Redesigning a minibinder against an FkbM methyltransferase

The starting design was a helical minibinder of 63 residues that lay with its second and third helices against the target, a methyltransferase FkbM domain-containing protein from Pseudomonadota.

Target sequence: MDALYARFIKPGDLVFDVGAHVGDRIRSFRRLGAHVVAAEPQPALFRTLTVLFGRDDAVTLVPSAVGRVAGTAPMMINLDNPTTSTLSRDFIEASRGAEGWEGQAWSQSLPVDVTTLDELISKHGSPSFIKLDVEGFEAEALAGLSHCVTALSFEFTTIQRAVGLASLERCTALGYTRFCAALGESQRLGEWLNASDVANWLMTLPHSANSGDIYARRD

Starting design: GDEELERLRRQLRAIIARGPPPGQFAVIRHVLFLLNEAEATDDPDRRQMLLDYAAEYIEVLRQ

Predicted starting complex, target first:
Amino acid sequence: MDALYARFIKPGDLVFDVGAHVGDRIRSFRRLGAHVVAAEPQPALFRTLTVLFGRDDAVTLVPSAVGRVAGTAPMMINLDNPTTSTLSRDFIEASRGAEGWEGQAWSQSLPVDVTTLDELISKHGSPSFIKLDVEGFEAEALAGLSHCVTALSFEFTTIQRAVGLASLERCTALGYTRFCAALGESQRLGEWLNASDVANWLMTLPHSANSGDIYARRD
Amino acid sequence: GDEELERLRRQLRAIIARGPPPGQFAVIRHVLFLLNEAEATDDPDRRQMLLDYAAEYIEVLRQ
Repeated sequence: MDALYARFIKPGDLVFDVGAHVGDRIRSFRRLGAHVVAAEPQPALFRTLTVLFGRDDAVTLVPSAVGRVAGTAPMMINLDNPTTSTLSRDFIEASRGAEGWEGQAWSQSLPVDVTTLDELISKHGSPSFIKLDVEGFEAEALAGLSHCVTALSFEFTTIQRAVGLASLERCTALGYTRFCAALGESQRLGEWLNASDVANWLMTLPHSANSGDIYARRD
Repeated sequence: GDEELERLRRQLRAIIARGPPPGQFAVIRHVLFLLNEAEATDDPDRRQMLLDYAAEYIEVLRQ
């Protein structure tokens, strides 16, 4: 984890962790000497973050989802697997009957505050790296960004390739020109490609690849 | 302290050994992270809160 993020993060940098969950990436970013703004809308996960990082002056915790526009939105809660809780009803529908997604259930809905990446930048400064892991809401989060920061990453899934493609399209519109991917939890970066080549790679992945992360850099 | 941590690690190893579906991999890794943080801290209150959180997730995973 640290070796991967060291390619994007230097001591003293500001990093955004969007969808921070239990904060395992926050810990890695802090070991690399970064200041972190972490967004997590689920109250139970946010309590965990407060326990781990509430006394660290280099970590700012934001109890909000990140989306296209500021406001309030329903978050669908998977109590049995909070890592799949999502603002995306399309994510839930795509998971139905999908191999590898058996037994997932979103039994509750919770209103959550929504901010934008632009609002976070206005309040906290421009980050050198943004990590997006928001369970099918990545394209919505990127739609709330109007500036090209140095680098970012976003999750893709094989059940929602269209979200990965929309996220790539938004990154291209923002000025990103180089992309690479890491499959699953491997933390091994592939070759740096242009947008067309990484889009084709995403569309040709087998369903069994399940998920991964795409990393974007500006020139 | 150490007895509870080792019990929770055994329970998580048993969950992993049964071959959980890929959709549980992230939660399992988050539980491992919480247990590692609990082992590393010298604050007994933080340690107990982290163990309590890990136990909640482990109970859900065992259902």

On the binder's second helix, Ala26 and Val27 rested on target Thr83, His30 and Phe33 met the stretch around target Val22, and Arg29 and Glu37 formed salt bridges with target Glu185 and Arg27, respectively. The third helix reached from target Val51 and Leu52 to Asp80 and Pro82.

Every structure and every effect on binding here came from computational prediction, not measurement. Each design was built from and compared with the best so far, called the reference.

The first change, R46K, replaced a third-helix arginine that grazed target Val51 and Leu52. With it, predicted affinity rose, and this design became the reference. Lys46 settled against both residues despite the nearby positive charge of target Arg27, and binder Gly23 gained a backbone hydrogen bond to target Gly100. The slimmer lysine may have fitted this hydrophobic patch better.

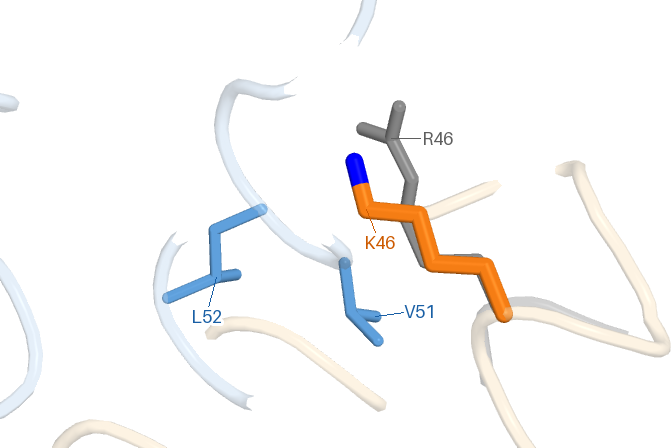
R46K beside target Val51 and Leu52, with the old side chain gray, the new one orange and target residues blue. Here and below, any dashes link polar atoms that lie close in one sampled model; the description keeps to bonds found in a majority of the models.

Next, M49A shortened a methionine that leaned on target Val51. In its presence, modelled binding appeared enhanced, and the change was kept. Ala49 made no consistent contact in this design, so the contacts did not explain the gain.

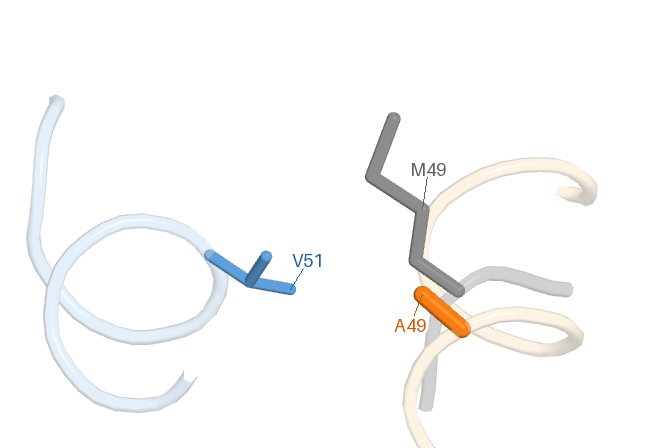
M49A beside target Val51.

Y53M replaced the third-helix tyrosine lying against target Thr48. Under this variant, the interaction was predicted to be strongly disfavoured, and the reference stood. Met53 touched target Arg47 and Thr48, but perhaps, with the neighbouring binder residues as they were, a flexible chain could not stand in for the ring.

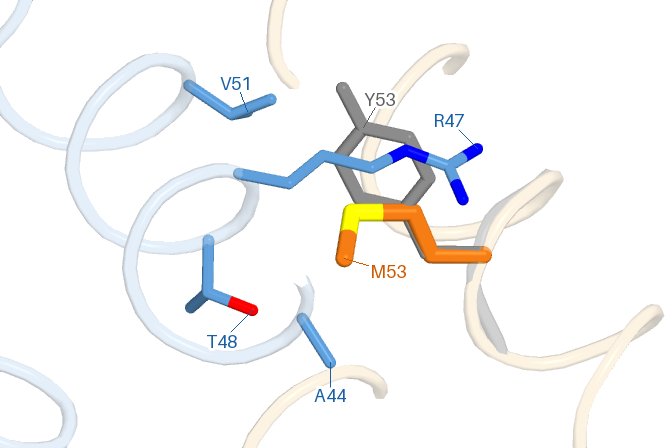
Y53M near target Ala44, Arg47, Thr48 and Val51, with the old binder laid onto the new pose.

Y53E put an acid in place of the same tyrosine beside target Thr48. It pushed predicted binding downward and was discarded. The binder took a different pose, with Glu53 forming a salt bridge to target Arg27. A charge probably suited the tyrosine's original site poorly.

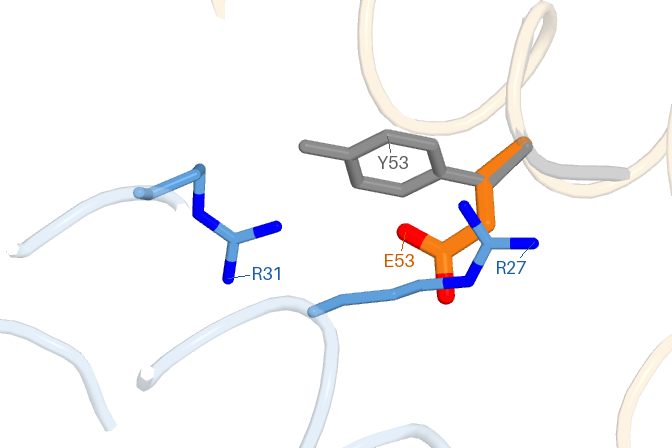
Y53E near target Arg27 and Arg31, with the old binder laid onto the new pose.

A26K lengthened the second-helix alanine resting on target Thr83. This variant was a keeper, predicted to bind better. Lys26 retained that contact and formed salt bridges with target Asp133, Glu135 and Glu155. A longer, polar side chain plausibly suited this acidic cluster, though the charge itself need not have been the cause.

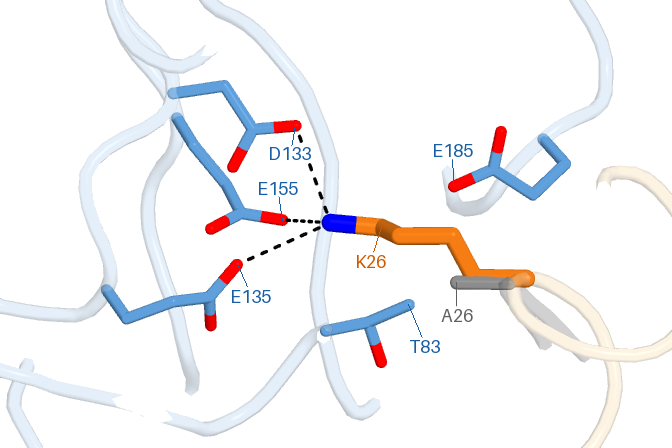
A26K among target Thr83, Asp133, Glu135 and Glu155.

K26Y and E37D came together, replacing that lysine and the glutamate that paired with target Arg27 and touched Leu52. With both, the complex was expected to be far less stable, and neither was kept. No reliable pose emerged. A bulky ring among the acids or a shortened reach to Arg27 could have been responsible.

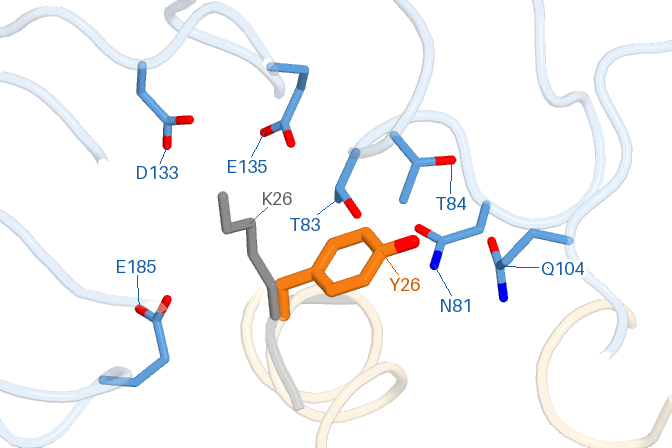
K26Y near target Thr83, Asp133 and Glu135, with the variant laid onto the earlier design's pose.

H30S shrank the histidine lying against target His21 and Val22. Predicted affinity stayed about where it was, as did the reference. Ser30 still touched Val22, and binder Pro22 now met target Asn210, suggesting that the histidine ring was dispensable.

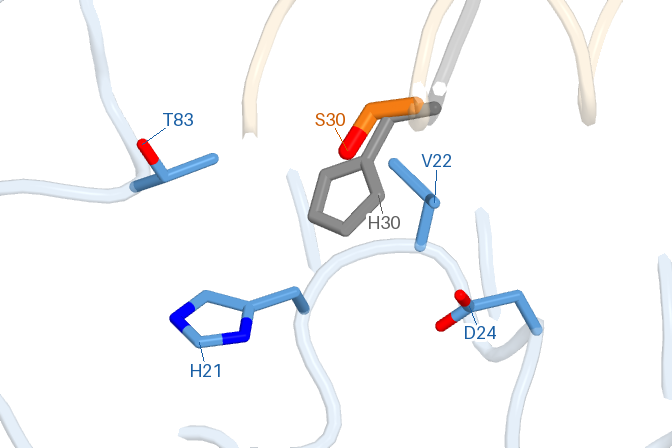
H30S beside target His21, Val22, Asp24 and Thr83.

The next design combined Q11E, G23Q, V27M and Y57F. Binder Gln11 had no lasting contact, the Gly23 backbone hydrogen-bonded to target Asn81, Val27 brushed target Asn81 and Thr83, and Tyr57 sat on target Pro82. Computed binding appeared essentially unaffected, and the set was left behind. Gln23 kept the backbone bond, reached target Gly100 and Trp101 and hydrogen-bonded to Asn210. Met27 leaned on target Asn81, Phe57 added target Val22, and Glu11 stayed clear. The added contacts brought no evident net benefit.

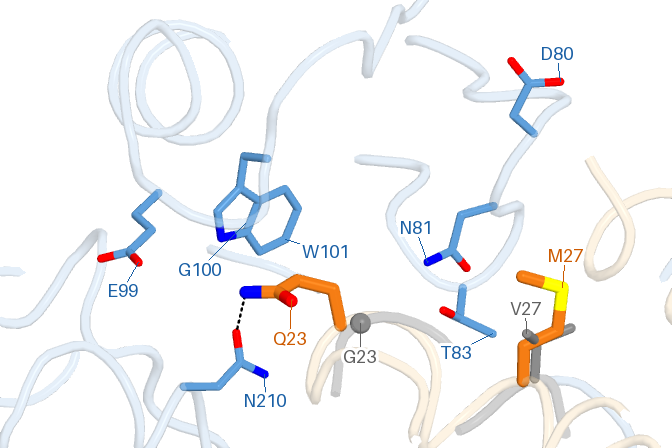
G23Q and V27M near target Asn81, Thr83, Gly100, Trp101 and Asn210.

G23Q, H30S, Y53M and Y57F were then combined. On the target, the old glycine bonded to Asn81, the histidine touched His21 and Val22, and the two tyrosines covered Thr48, Val51 and Pro82. Under this variant, the interaction was predicted to be favoured, and all four changes entered the reference. Gln23 lay against target Gly100 and Trp101 and hydrogen-bonded to Asn210, while Ser30 hydrogen-bonded to target His21. Met53 moved to target Ala44, and Phe57 spanned target His21, Val22 and Pro82. Perhaps the smaller serine made room for the phenylalanine. No single change could take the credit, and since Y53M alone had fared so poorly, its effect seemed to depend on its neighbours.

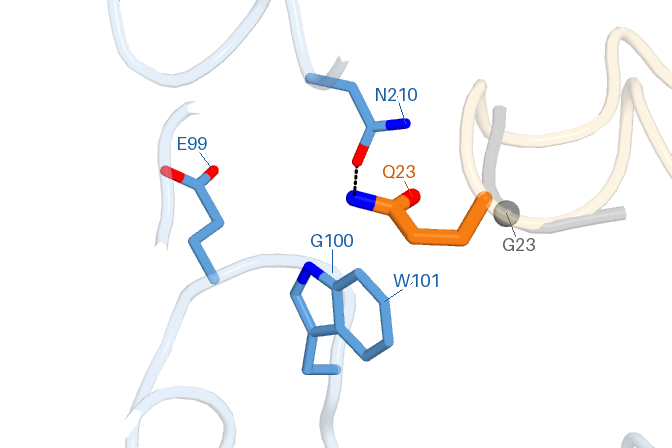
G23Q beside target Glu99, Gly100, Trp101 and Asn210.

F25R placed a positive charge where a phenylalanine had skimmed target Glu185. It pushed predicted binding essentially nowhere and was not retained. Arg25 only brushed target Gly184, Glu185 and Ala209, probably lying too far out to form a salt bridge.

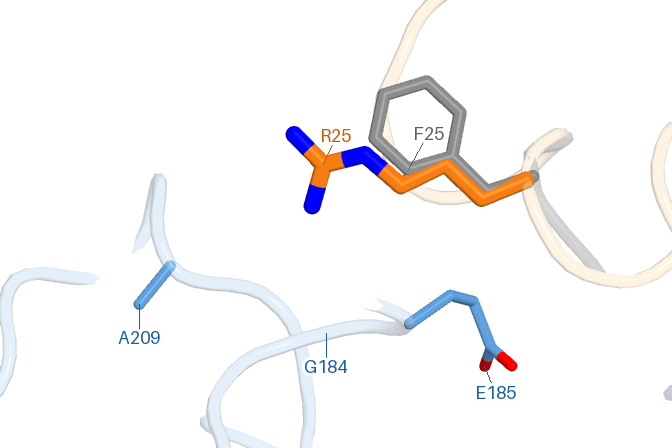
F25R near target Gly184, Glu185 and Ala209.

V31A and L50A trimmed a valine with no regular target contact and a leucine that pressed on target Val51 and Leu52. The pair was a keeper, with better predicted binding. Ala31 stayed off the target, Ala50 only grazed Leu52, and binder Phe33 and Glu37 lost touch with that leucine. Meanwhile, binder Met53 gained target Leu45 and Thr48. Less bulk may have let the third helix settle differently, though neither change was tested alone.

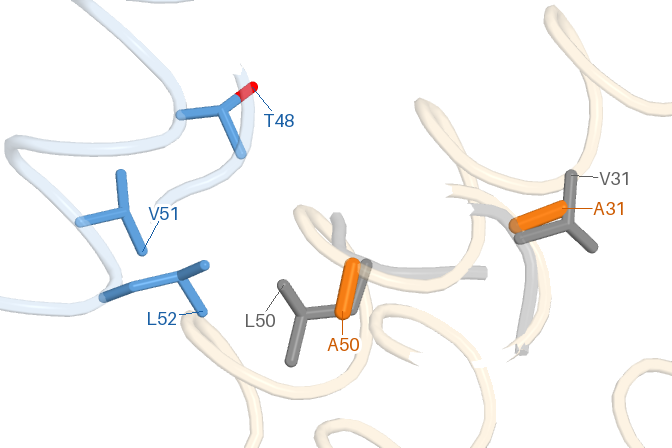
L50A and V31A with target Thr48, Val51 and Leu52.

L34I swapped a leucine touching target Val22 for its isomer. With this change, the complex was expected to be much less stable, so leucine stayed. Ile34 also touched Val22, leaving the loss unexplained by contacts. Isoleucine branches nearer the backbone, which may have disturbed the helix or its fit.

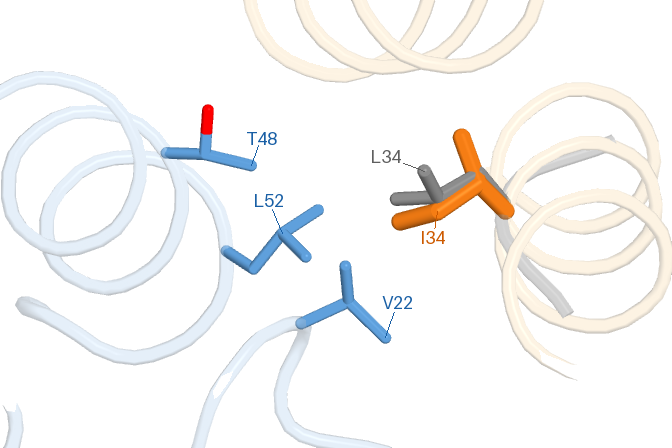
L34I near target Val22, Thr48 and Leu52.

V60A reduced the third-helix valine resting on target Asp80. Predicted affinity held roughly steady, and the reference was unchanged. Ala60 made the same contact, so the extra methyl groups apparently mattered little.

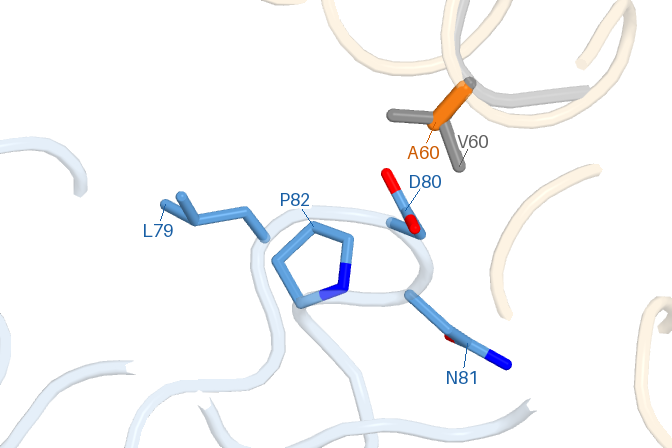
V60A beside target Leu79, Asp80, Asn81 and Pro82.

K26N replaced the lysine that touched target Thr83 and paired with Asp133, Glu135 and Glu155. In its presence, modelled binding appeared largely unaffected, and lysine remained in the reference. Asn26 kept only Thr83. Binder Pro22 and Gln23 no longer nestled against target Asn210, and binder Arg29 lost its hydrogen bond to the backbone of target Glu185. The salt bridges thus seemed dispensable here, perhaps because the cost of stripping water from charged groups offset their attraction.

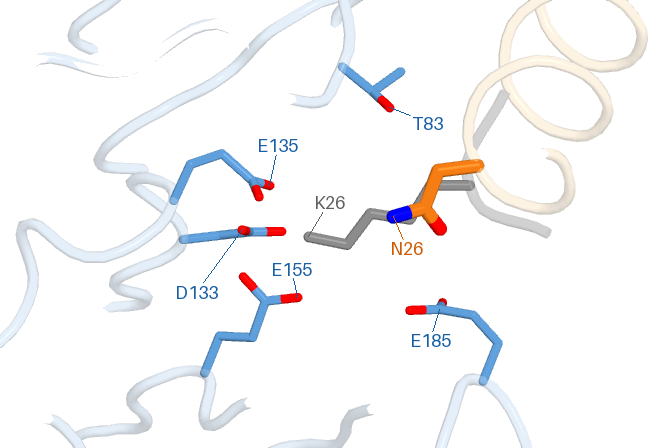
K26N among target Thr83, Asp133, Glu135 and Glu155.

Another design carried F33Y, E37D, D43Y and V60Y. Binder Phe33 covered target Val22, Gly23, Asp24 and Arg27, Glu37 paired with that arginine, Asp43 sat in a loop without firm contact, and Val60 touched target Asp80. The interaction was predicted to be disfavoured, and the set was dropped. Yet Tyr33 hydrogen-bonded to target Arg27 and the backbone of target Gly23, Asp37 kept the salt bridge, Tyr43 met target Arg55, and Tyr60 hydrogen-bonded to target Asn81. Binder Asp45 also paired with Arg55. These contacts did not account for the decline. E37D had now appeared in two designs predicted to be weaker, but never alone.

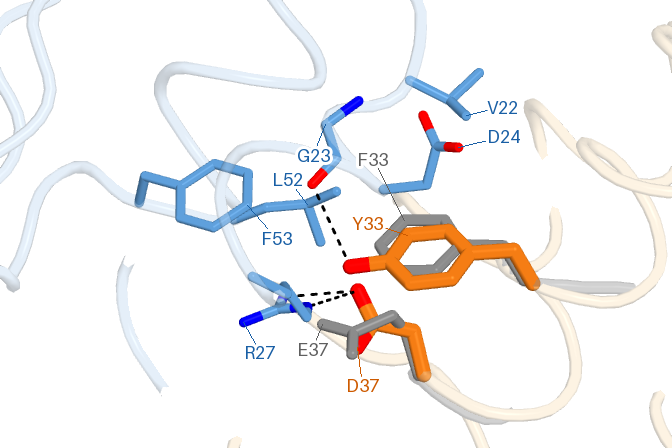
F33Y and E37D near target Val22, Gly23, Asp24 and Arg27.

V27M and F57Q replaced the valine on target Thr83 and the ring spanning target His21, Val22 and Pro82. Together they barely moved predicted binding and were not adopted. Met27 spread across target Asn81, Pro82 and Thr83, whereas Gln57 only skimmed His21 and Val22, and binder Ser30 lost its hold on both. A gain at one site may have balanced a loss at the other.

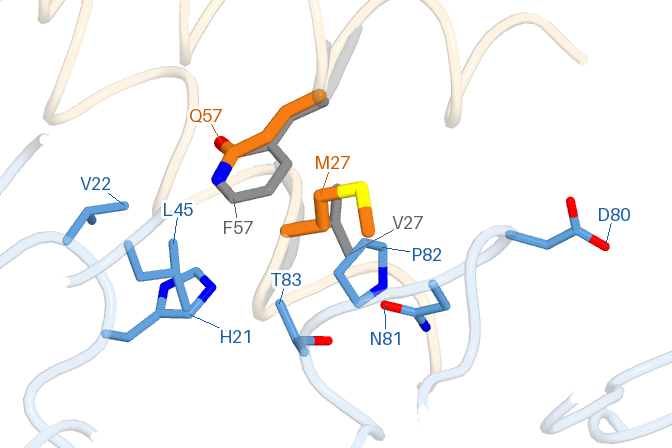
V27M and F57Q near target His21, Val22, Asn81, Pro82 and Thr83.

The best design overall carried G23Q, A26K, H30S, V31A, R46K, M49A, L50A, Y53M and Y57F. It was predicted to bind far better than the start, with a confidently modelled interface.

Final design: GDEELERLRRQLRAIIARGPPPQQFKVIRSALFLLNEAEATDDPDKRQAALDMAAEFIEVLRQ

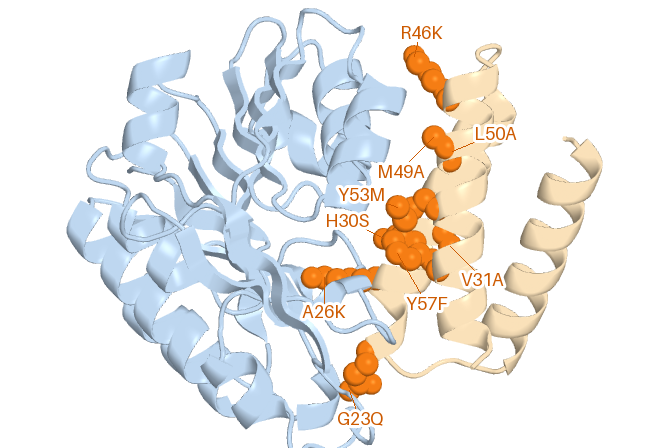
The final complex, with the target pale blue, the binder pale orange and side chains that differ from the start as orange spheres.

For this target, the predictions favour a binder that surrounds target Val22 with hydrophobic Phe33, Leu34 and Phe57, alongside a small, polar Ser30 bonded to target His21. Polar contacts border this centre: binder Gln23 with target Asn210, Arg29 with target Glu185, and Glu37 with target Arg27. Binder position 26 suits a polar side chain facing the acidic cluster, with asparagine serving about as well as lysine. Against target Val51 and Leu52, the predictions favour less bulk, with Lys46, Ala49 and Ala50, while Met53 is supported only alongside its accompanying changes. Binder positions 25 and 60 appear tolerant. The predictions argue against isoleucine at 34, glutamate at 53 and the pairing of Tyr26 with Asp37, and against assuming that extra hydrogen bonds or salt bridges make a better interface.